Mutating a minibinder against an archaeal 8-oxo-dGTP diphosphatase

The target was an archaeal 8-oxo-dGTP diphosphatase, or possibly one domain of it, with this sequence: MPAWVSCYTWNKSQIFVLEKVSHLIDELVAGILTRKGRFLVERRRLDDEPNPGYVEIPGGHVDKGESLKEALRRELREELGIRVRRMSFVLNGLATASNGEKGRIHYFHVTSWQGRIEATEAERVYWESRIERLSVPSDRRAVRRVLKSMLLVDERSAMVRVEGP

The starting design was a minibinder of 90 residues: MAKLYKLKQGDYELTIPKALAENPKLVLDILFALSDFVNAVDEEEEKEYEEIYKAFMETVKAKIKKALKEKGDDNLEDYLKKLKFRKRKR

The two are predicted to dock like this:
Amino acid sequence: MPAWVSCYTWNKSQIFVLEKVSHLIDELVAGILTRKGRFLVERRRLDDEPNPGYVEIPGGHVDKGESLKEALRRELREELGIRVRRMSFVLNGLATASNGEKGRIHYFHVTSWQGRIEATEAERVYWESRIERLSVPSDRRAVRRVLKSMLLVDERSAMVRVEGP
Amino acid sequence: MAKLYKLKQGDYELTIPKALAENPKLVLDILFALSDFVNAVDEEEEKEYEEIYKAFMETVKAKIKKALKEKGDDNLEDYLKKLKFRKRKR
């Protein structure tokens, strides 16, 4: 048996539930860009729906036929003008937009990219250090996960130096 | 084994019986209640876990009760006994 065949072992009950509700929610991706302990946020325009004026992690809808990573590369190119080089999955969360639309957001940590970051659609984009400035609870949870994992890596590096051969 | 279904958000899962899982709107309501629970526990760094858990379970009970009334089913307590909630290990 090829090793790849066993990668997708799903509990039958989990598959059934996901199929039952998947048509009732939107699928979205969001990219957490980090630099020097900060994360990139965008402020949505006041006339933009849904979530007018919200401070969010950049991202958008997954189109038919796209993988999650393909969608995020497209969205970040369109919104920020960048080409993502490295990203890794963080977590997903559920969110209800200001207009009542329900979505599932798949968060990725974007660790390297090419190009200058520019606000092409949002009112502005900027580097933020305070998680509480994000308007969406799942954005805050995802960013906290990323920042904690970065601190853990730093602590492991310090421990290795102390133990050094 | 009984036909049980798992709803998952973050590190948590709620197991519900098949009869509840067959109602898409109820499943969505419970999933979003679970999401609110997960986000709240994360925000408080688990300090207020018991109060957050109680509020979550009262929300779930209320959603189930409403769905059962719409179907003319009065077996609320039987369904509640079948709920299982746990934090998954990493």

The site on the target had three parts. A helix presented K20, V21 and L24, with I25 in the adjoining loop. Beside it lay a strand surface made of N92 through T96 and K102 through R104. Another helical stretch carried P137, S138 and a cluster of arginines, R140, R141, R144 and R145. The binder laid its second helix across all three parts, while its first strand ran near target residues S13 to V17 and reached toward L94.

The structures and binding effects described here all came from a prediction model, so they are plausible estimates and not measurements. Each round made a mutation in the template, meaning the best design up to that point, and was compared with it.

Round 1 tried L7G, which was predicted to diminish binding. The leucine, in the binder's first strand, had rested against target V17, and glycine made no steady contact. The pose shifted, binder L31 took up a contact with V17, and binder Y5 and Q9 lost touch with target S13 and L94, respectively. Removing a hydrophobic side chain and making the strand more flexible probably loosened this edge of the interface. The starting design remained the template.

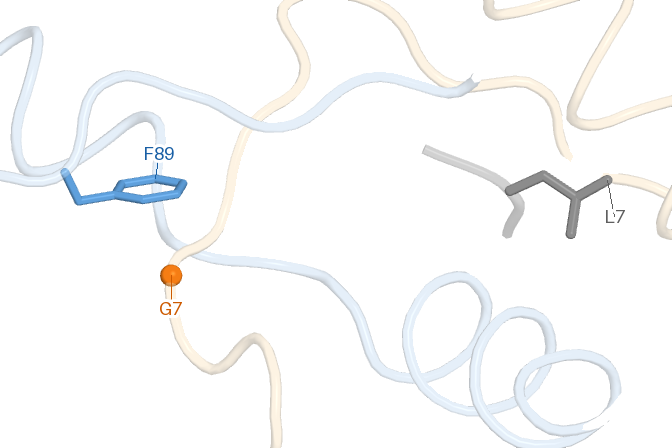
L7G near target F89, with the old binder laid onto the new pose; in the close-ups the old side chain is gray, the new one orange and the target's residues blue. Here and below, any dashes link polar atoms that lie close in one sampled model; some don't hold up in repeat predictions, and the text doesn't count them.

With L4D in round 2, predicted affinity stayed about the same. The leucine, also in the first strand, had only grazed target S13, and the aspartate found no steady partner. Binder L31 gained a contact with target L94, while binder D42 lost its close packing against target R144. Position 4 seemed peripheral enough to accept a charge, and the mutation was not kept.

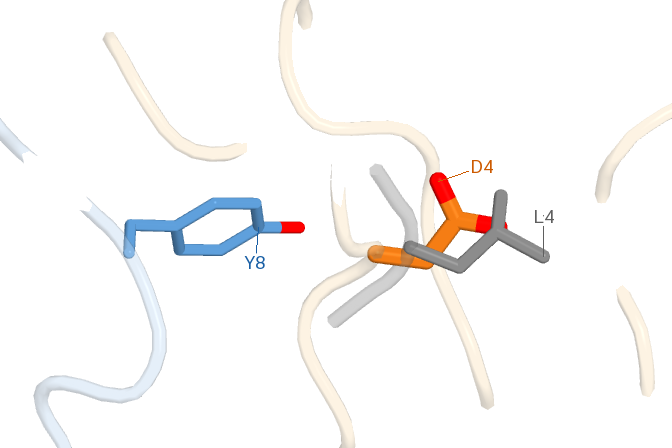
L4D near target Y8, with the old binder laid onto the new pose.

Round 3 tested L7Y, and predicted binding was essentially unchanged. The tyrosine leaned on target L18 where the leucine had met V17, and binder Q9 again left target L94. Together with the glycine result, this suggested that position 7 benefited from some hydrophobic bulk but was flexible about its shape. The template kept its leucine.

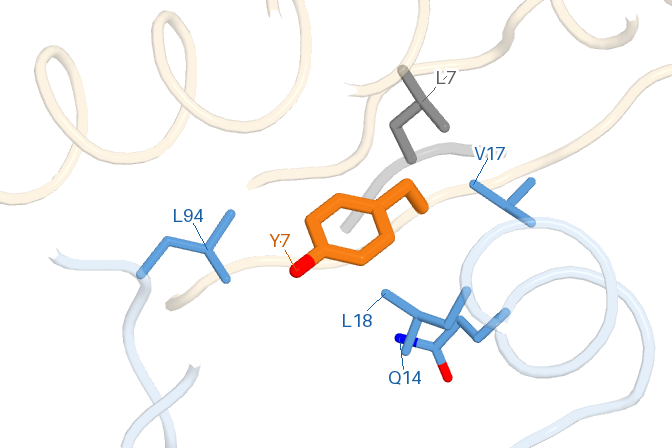
L7Y with target Q14, V17, L18 and L94.

L83I, in round 4, made no appreciable difference to predicted affinity. This residue sat in a loop near the binder's C-terminus, and neither isomer made steady contact with the target. Such a conservative change away from the interface had little to act on, and it was left behind.

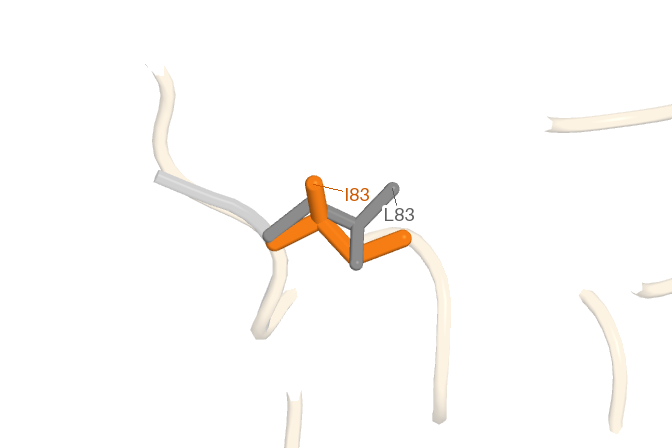
L83I, with no target residue close enough to be drawn.

In round 5, K6F left predicted affinity about where it was. The lysine in the first strand had just brushed target Q14, and the phenylalanine settled against it more fully. An aromatic ring on a polar glutamine may simply have buried too little hydrophobic surface to matter. The template was unchanged.

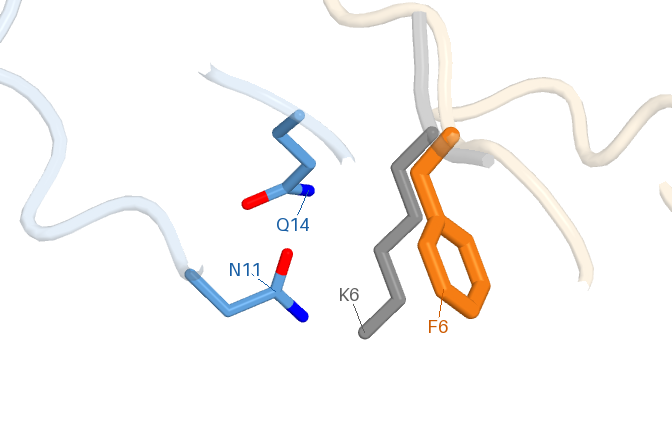
K6F with target N11 and Q14.

Round 6 introduced S35F, and predicted affinity fell sharply. The serine, in the binder's second helix, had sat against target L94 and formed a hydrogen bond to its backbone. Phenylalanine touched target G93 and L94 but had no hydroxyl to make that bond, and the pose shifted. New contacts appeared, including a salt bridge from binder D29 to target K102, but binder V38 and D42 both lost their packing against target R141, and binder Q9 left L94. The ring probably wedged apart a close approach between helix and strand, and the mutation was dropped.

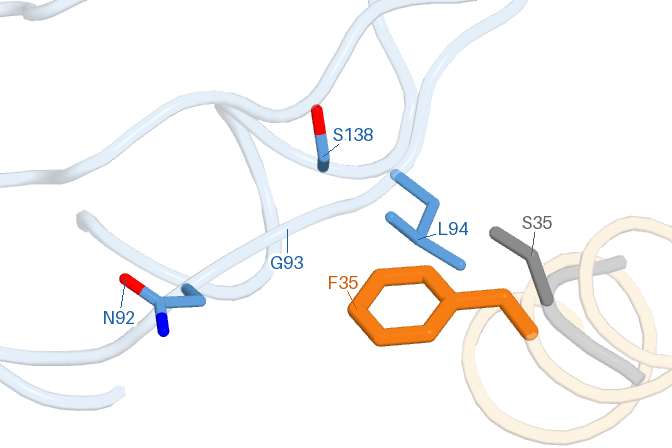
S35F with target N92, G93, L94 and S138.

E22V in round 7 was predicted to have little effect on binding. The glutamate, in the binder's first helix, had no steady contact, and the valine only skimmed target V17. The pose moved, but so glancing a hydrophobic contact apparently offered no advantage, and the template kept E22.

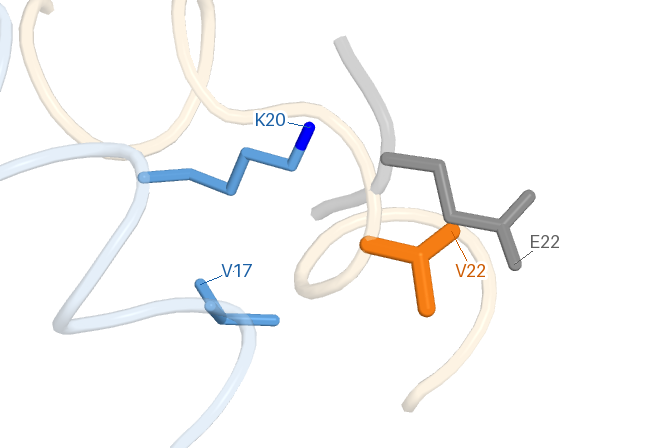
E22V with target V17 and K20.

Round 8 made L28F, which was predicted to diminish binding greatly. From the second helix, the leucine had nestled against target V21, L24 and I25. Phenylalanine kept all of these and reached target K102 as well, while binder Q9 lost target L94. The contacts alone did not explain so large a drop, although a rigid, flat ring may have fitted this aliphatic patch less well than a branched side chain. Leucine was retained.

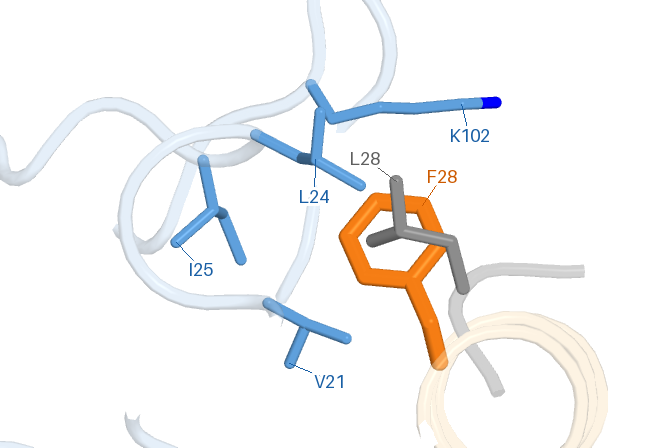
L28F with target V21, L24, I25 and K102.

Predicted affinity decreased steeply with D42Y in round 9. The aspartate, farther along the second helix, had lain against target R141 and R144 and formed a salt bridge with R144. Tyrosine kept only the contact with R141. Although aromatic rings can stack on arginine, this cluster of positive charges appeared to need the carboxylate, so D42 stayed.

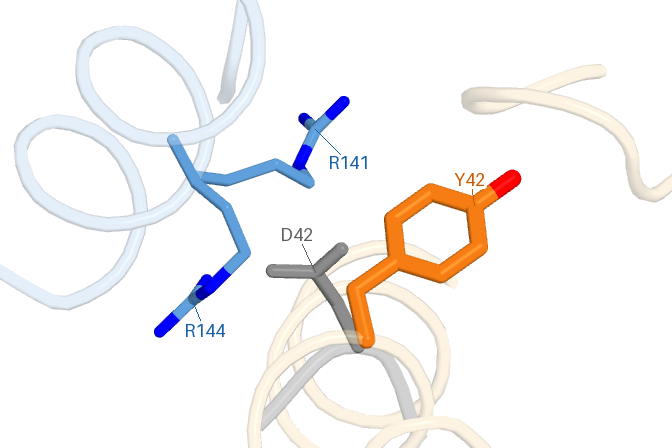
D42Y with target R141 and R144.

Round 10 tried N39S, and predicted affinity fell a long way. The asparagine, a helical turn before binder D42, had fitted against target P137 and hydrogen-bonded to target R141. Serine came only into faint contact with P137, S138 and R141. It was still polar, but probably too short to fill the space or make the bond. The starting design was still the template.

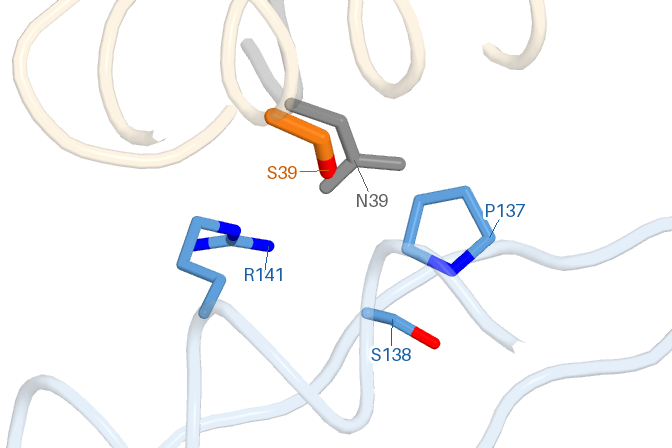
N39S with target P137, S138 and R141.

In round 11, Q9E was predicted to boost binding. The glutamine, in the first strand, had rested on target L94. Glutamate kept that contact and added a salt bridge to target R104. The two side chains are nearly the same size and shape, so the likely gain was a complementary charge obtained without disturbing the fit. The Q9E design became the template.

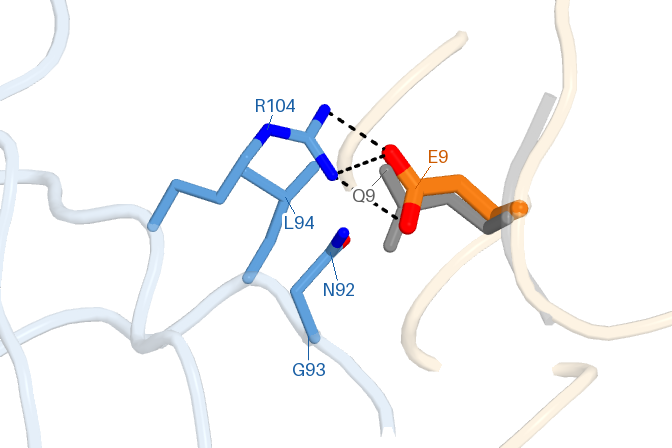
Q9E with target N92, G93, L94 and R104.

Round 12 put N39D into that template, and predicted affinity decreased. The aspartate stayed against target P137 and replaced the hydrogen bond to target R141 with a salt bridge, while binder V27 picked up a contact with target V17. The contacts gave no obvious reason for the decline. Perhaps a charge in this snug spot cost more to strip of water than it returned, or crowded the binder's own D42 and E43. With serine also disfavored, position 39 seemed to need both the length and the neutral amide of asparagine, which was kept.

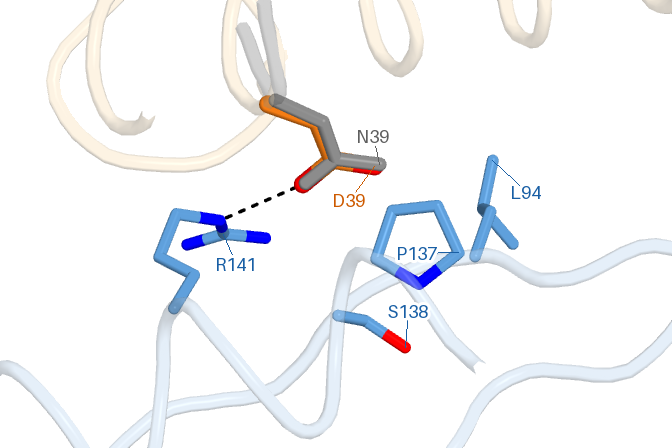
N39D with target L94, P137, S138 and R141.

Y5N, in round 13, was predicted to diminish binding. The tyrosine in the first strand had lain against target S13 and F16, whereas asparagine made no steady contact. The pose shifted, and binder E9 lost both its contact with target L94 and its salt bridge to R104. Binder R90 also moved away from the like charge of target R145, which evidently did not compensate. Asparagine is poorly suited to strands and may have unsettled the one carrying E9. The mutation was discarded.

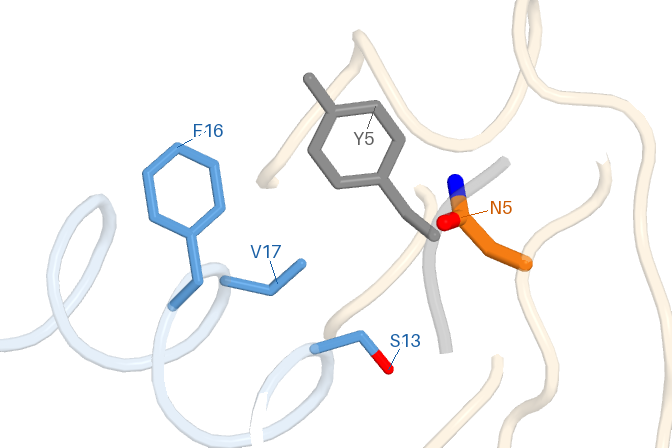
Y5N with target S13, F16 and V17.

Round 14 tested D42Y on the Q9E template, and predicted affinity fell sharply. As before, tyrosine touched target R141 but gave up the contact and salt bridge with R144. The unfavorable approach of binder R90 to target R145 disappeared too, without rescuing the design. Seeing the same result in both backgrounds strengthened the case for keeping an acid at position 42.

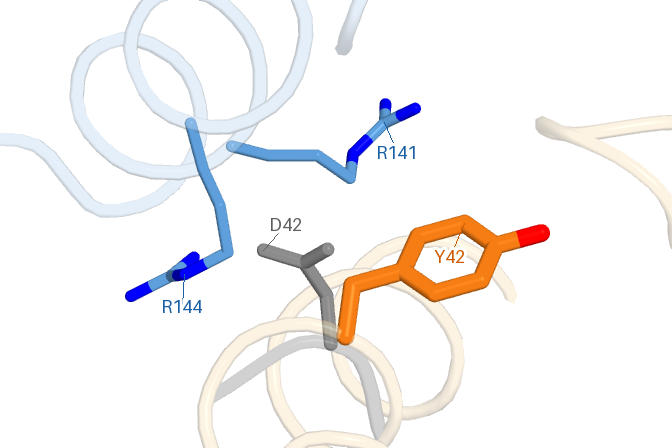
D42Y with target R141 and R144.

With L28Y in round 15 came a large decrease in predicted affinity. In this template the leucine touched target L24, I25 and K102, and tyrosine touched the same residues, so the contacts did not account for the result. Phenylalanine had fared similarly, which pointed to the size or shape of the ring more than to the hydroxyl. L28 stayed in place.

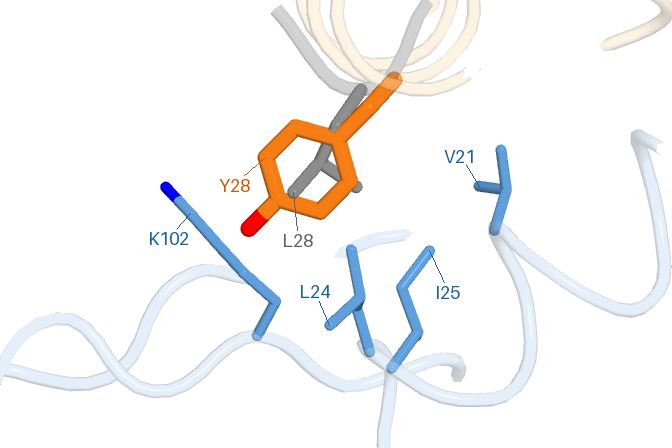
L28Y with target V21, L24, I25 and K102.

Round 16 tried Y5V, and predicted affinity rose. Valine gave up the tyrosine's contacts with target S13 and F16 and made no steady ones of its own, so direct contacts did not explain the gain. Asparagine had lost the same contacts, but this time binder E9 held on to target L94 and R104. Valine is hydrophobic, branched and well suited to strands, and it may have helped by supporting the binder's own structure. The template now carried Y5V/Q9E.

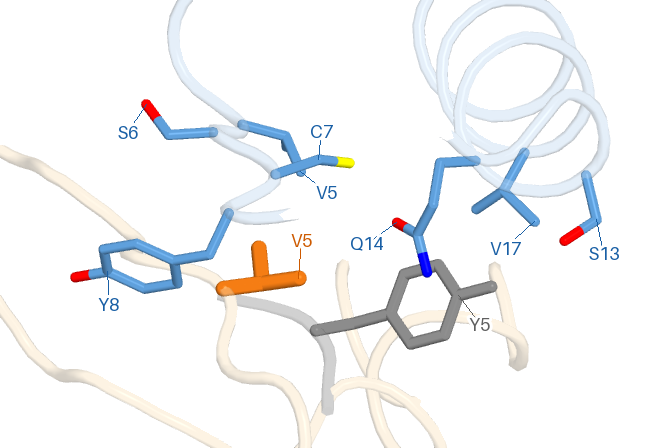
Binder mutation Y5V with the target's V5, S6, C7, Y8, S13, Q14 and V17.

In round 17, S35M was predicted to diminish binding. Methionine lay against target L94 and A95 but lost the serine's hydrogen bond to the L94 backbone. Binder E9 rearranged, taking over a hydrogen bond to that backbone, touching target G93 and trading its salt bridge with R104 for one with R141. Binder F32 lost target A95, and binder E43 lost its salt bridge to target R144. Like phenylalanine, methionine seemed too bulky here and lacked the hydroxyl, though its flexibility may have softened the penalty. It was not carried forward.

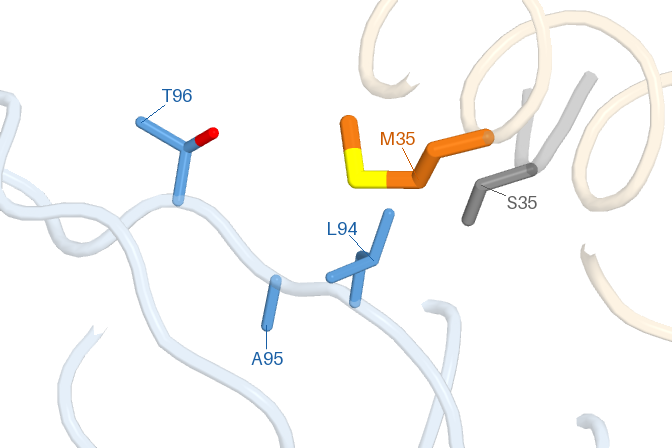
S35M with target L94, A95 and T96.

The best design overall was Y5V/Q9E, which had a confidently modelled interface and was predicted to bind far better than the starting design. Its sequence was: MAKLVKLKEGDYELTIPKALAENPKLVLDILFALSDFVNAVDEEEEKEYEEIYKAFMETVKAKIKKALKEKGDDNLEDYLKKLKFRKRKR

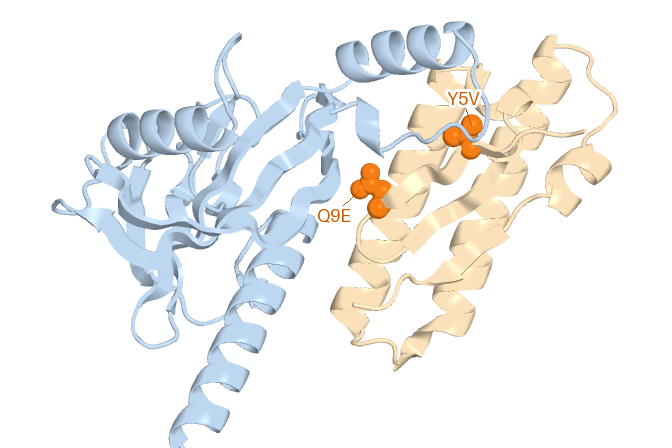
The whole final complex, with the target in pale blue, the binder in pale orange and the side chains that differ from the start as orange spheres.

Against this target, the predictions favored an interface carried by the binder's second helix, hydrophobic at one end and acidic at the other. Position 28 called for an aliphatic leucine against target L24, I25 and K102. Position 35 called for a small serine that could hydrogen-bond to the target L94 backbone, position 39 for a neutral asparagine against target P137 and R141, and position 42 for an aspartate paired with target R144. Binder P24 on target K20, F32 on L94, A95 and K102, V38 on R141, and E43 with R140 and R144 completed the modelled surface, although none of these was varied.

In the first strand, the predictions favored glutamate at position 9 to reach target R104, valine at position 5, and a sizeable hydrophobic residue at position 7. The things to avoid were aromatic rings at 28 or 42, bulk at 35, a shorter or acidic side chain at 39, and strand-disfavoring residues such as asparagine at 5 or glycine at 7. Extra contacts or charges alone were no guarantee of better predicted binding, and the charge that helped was one that left the existing fit intact.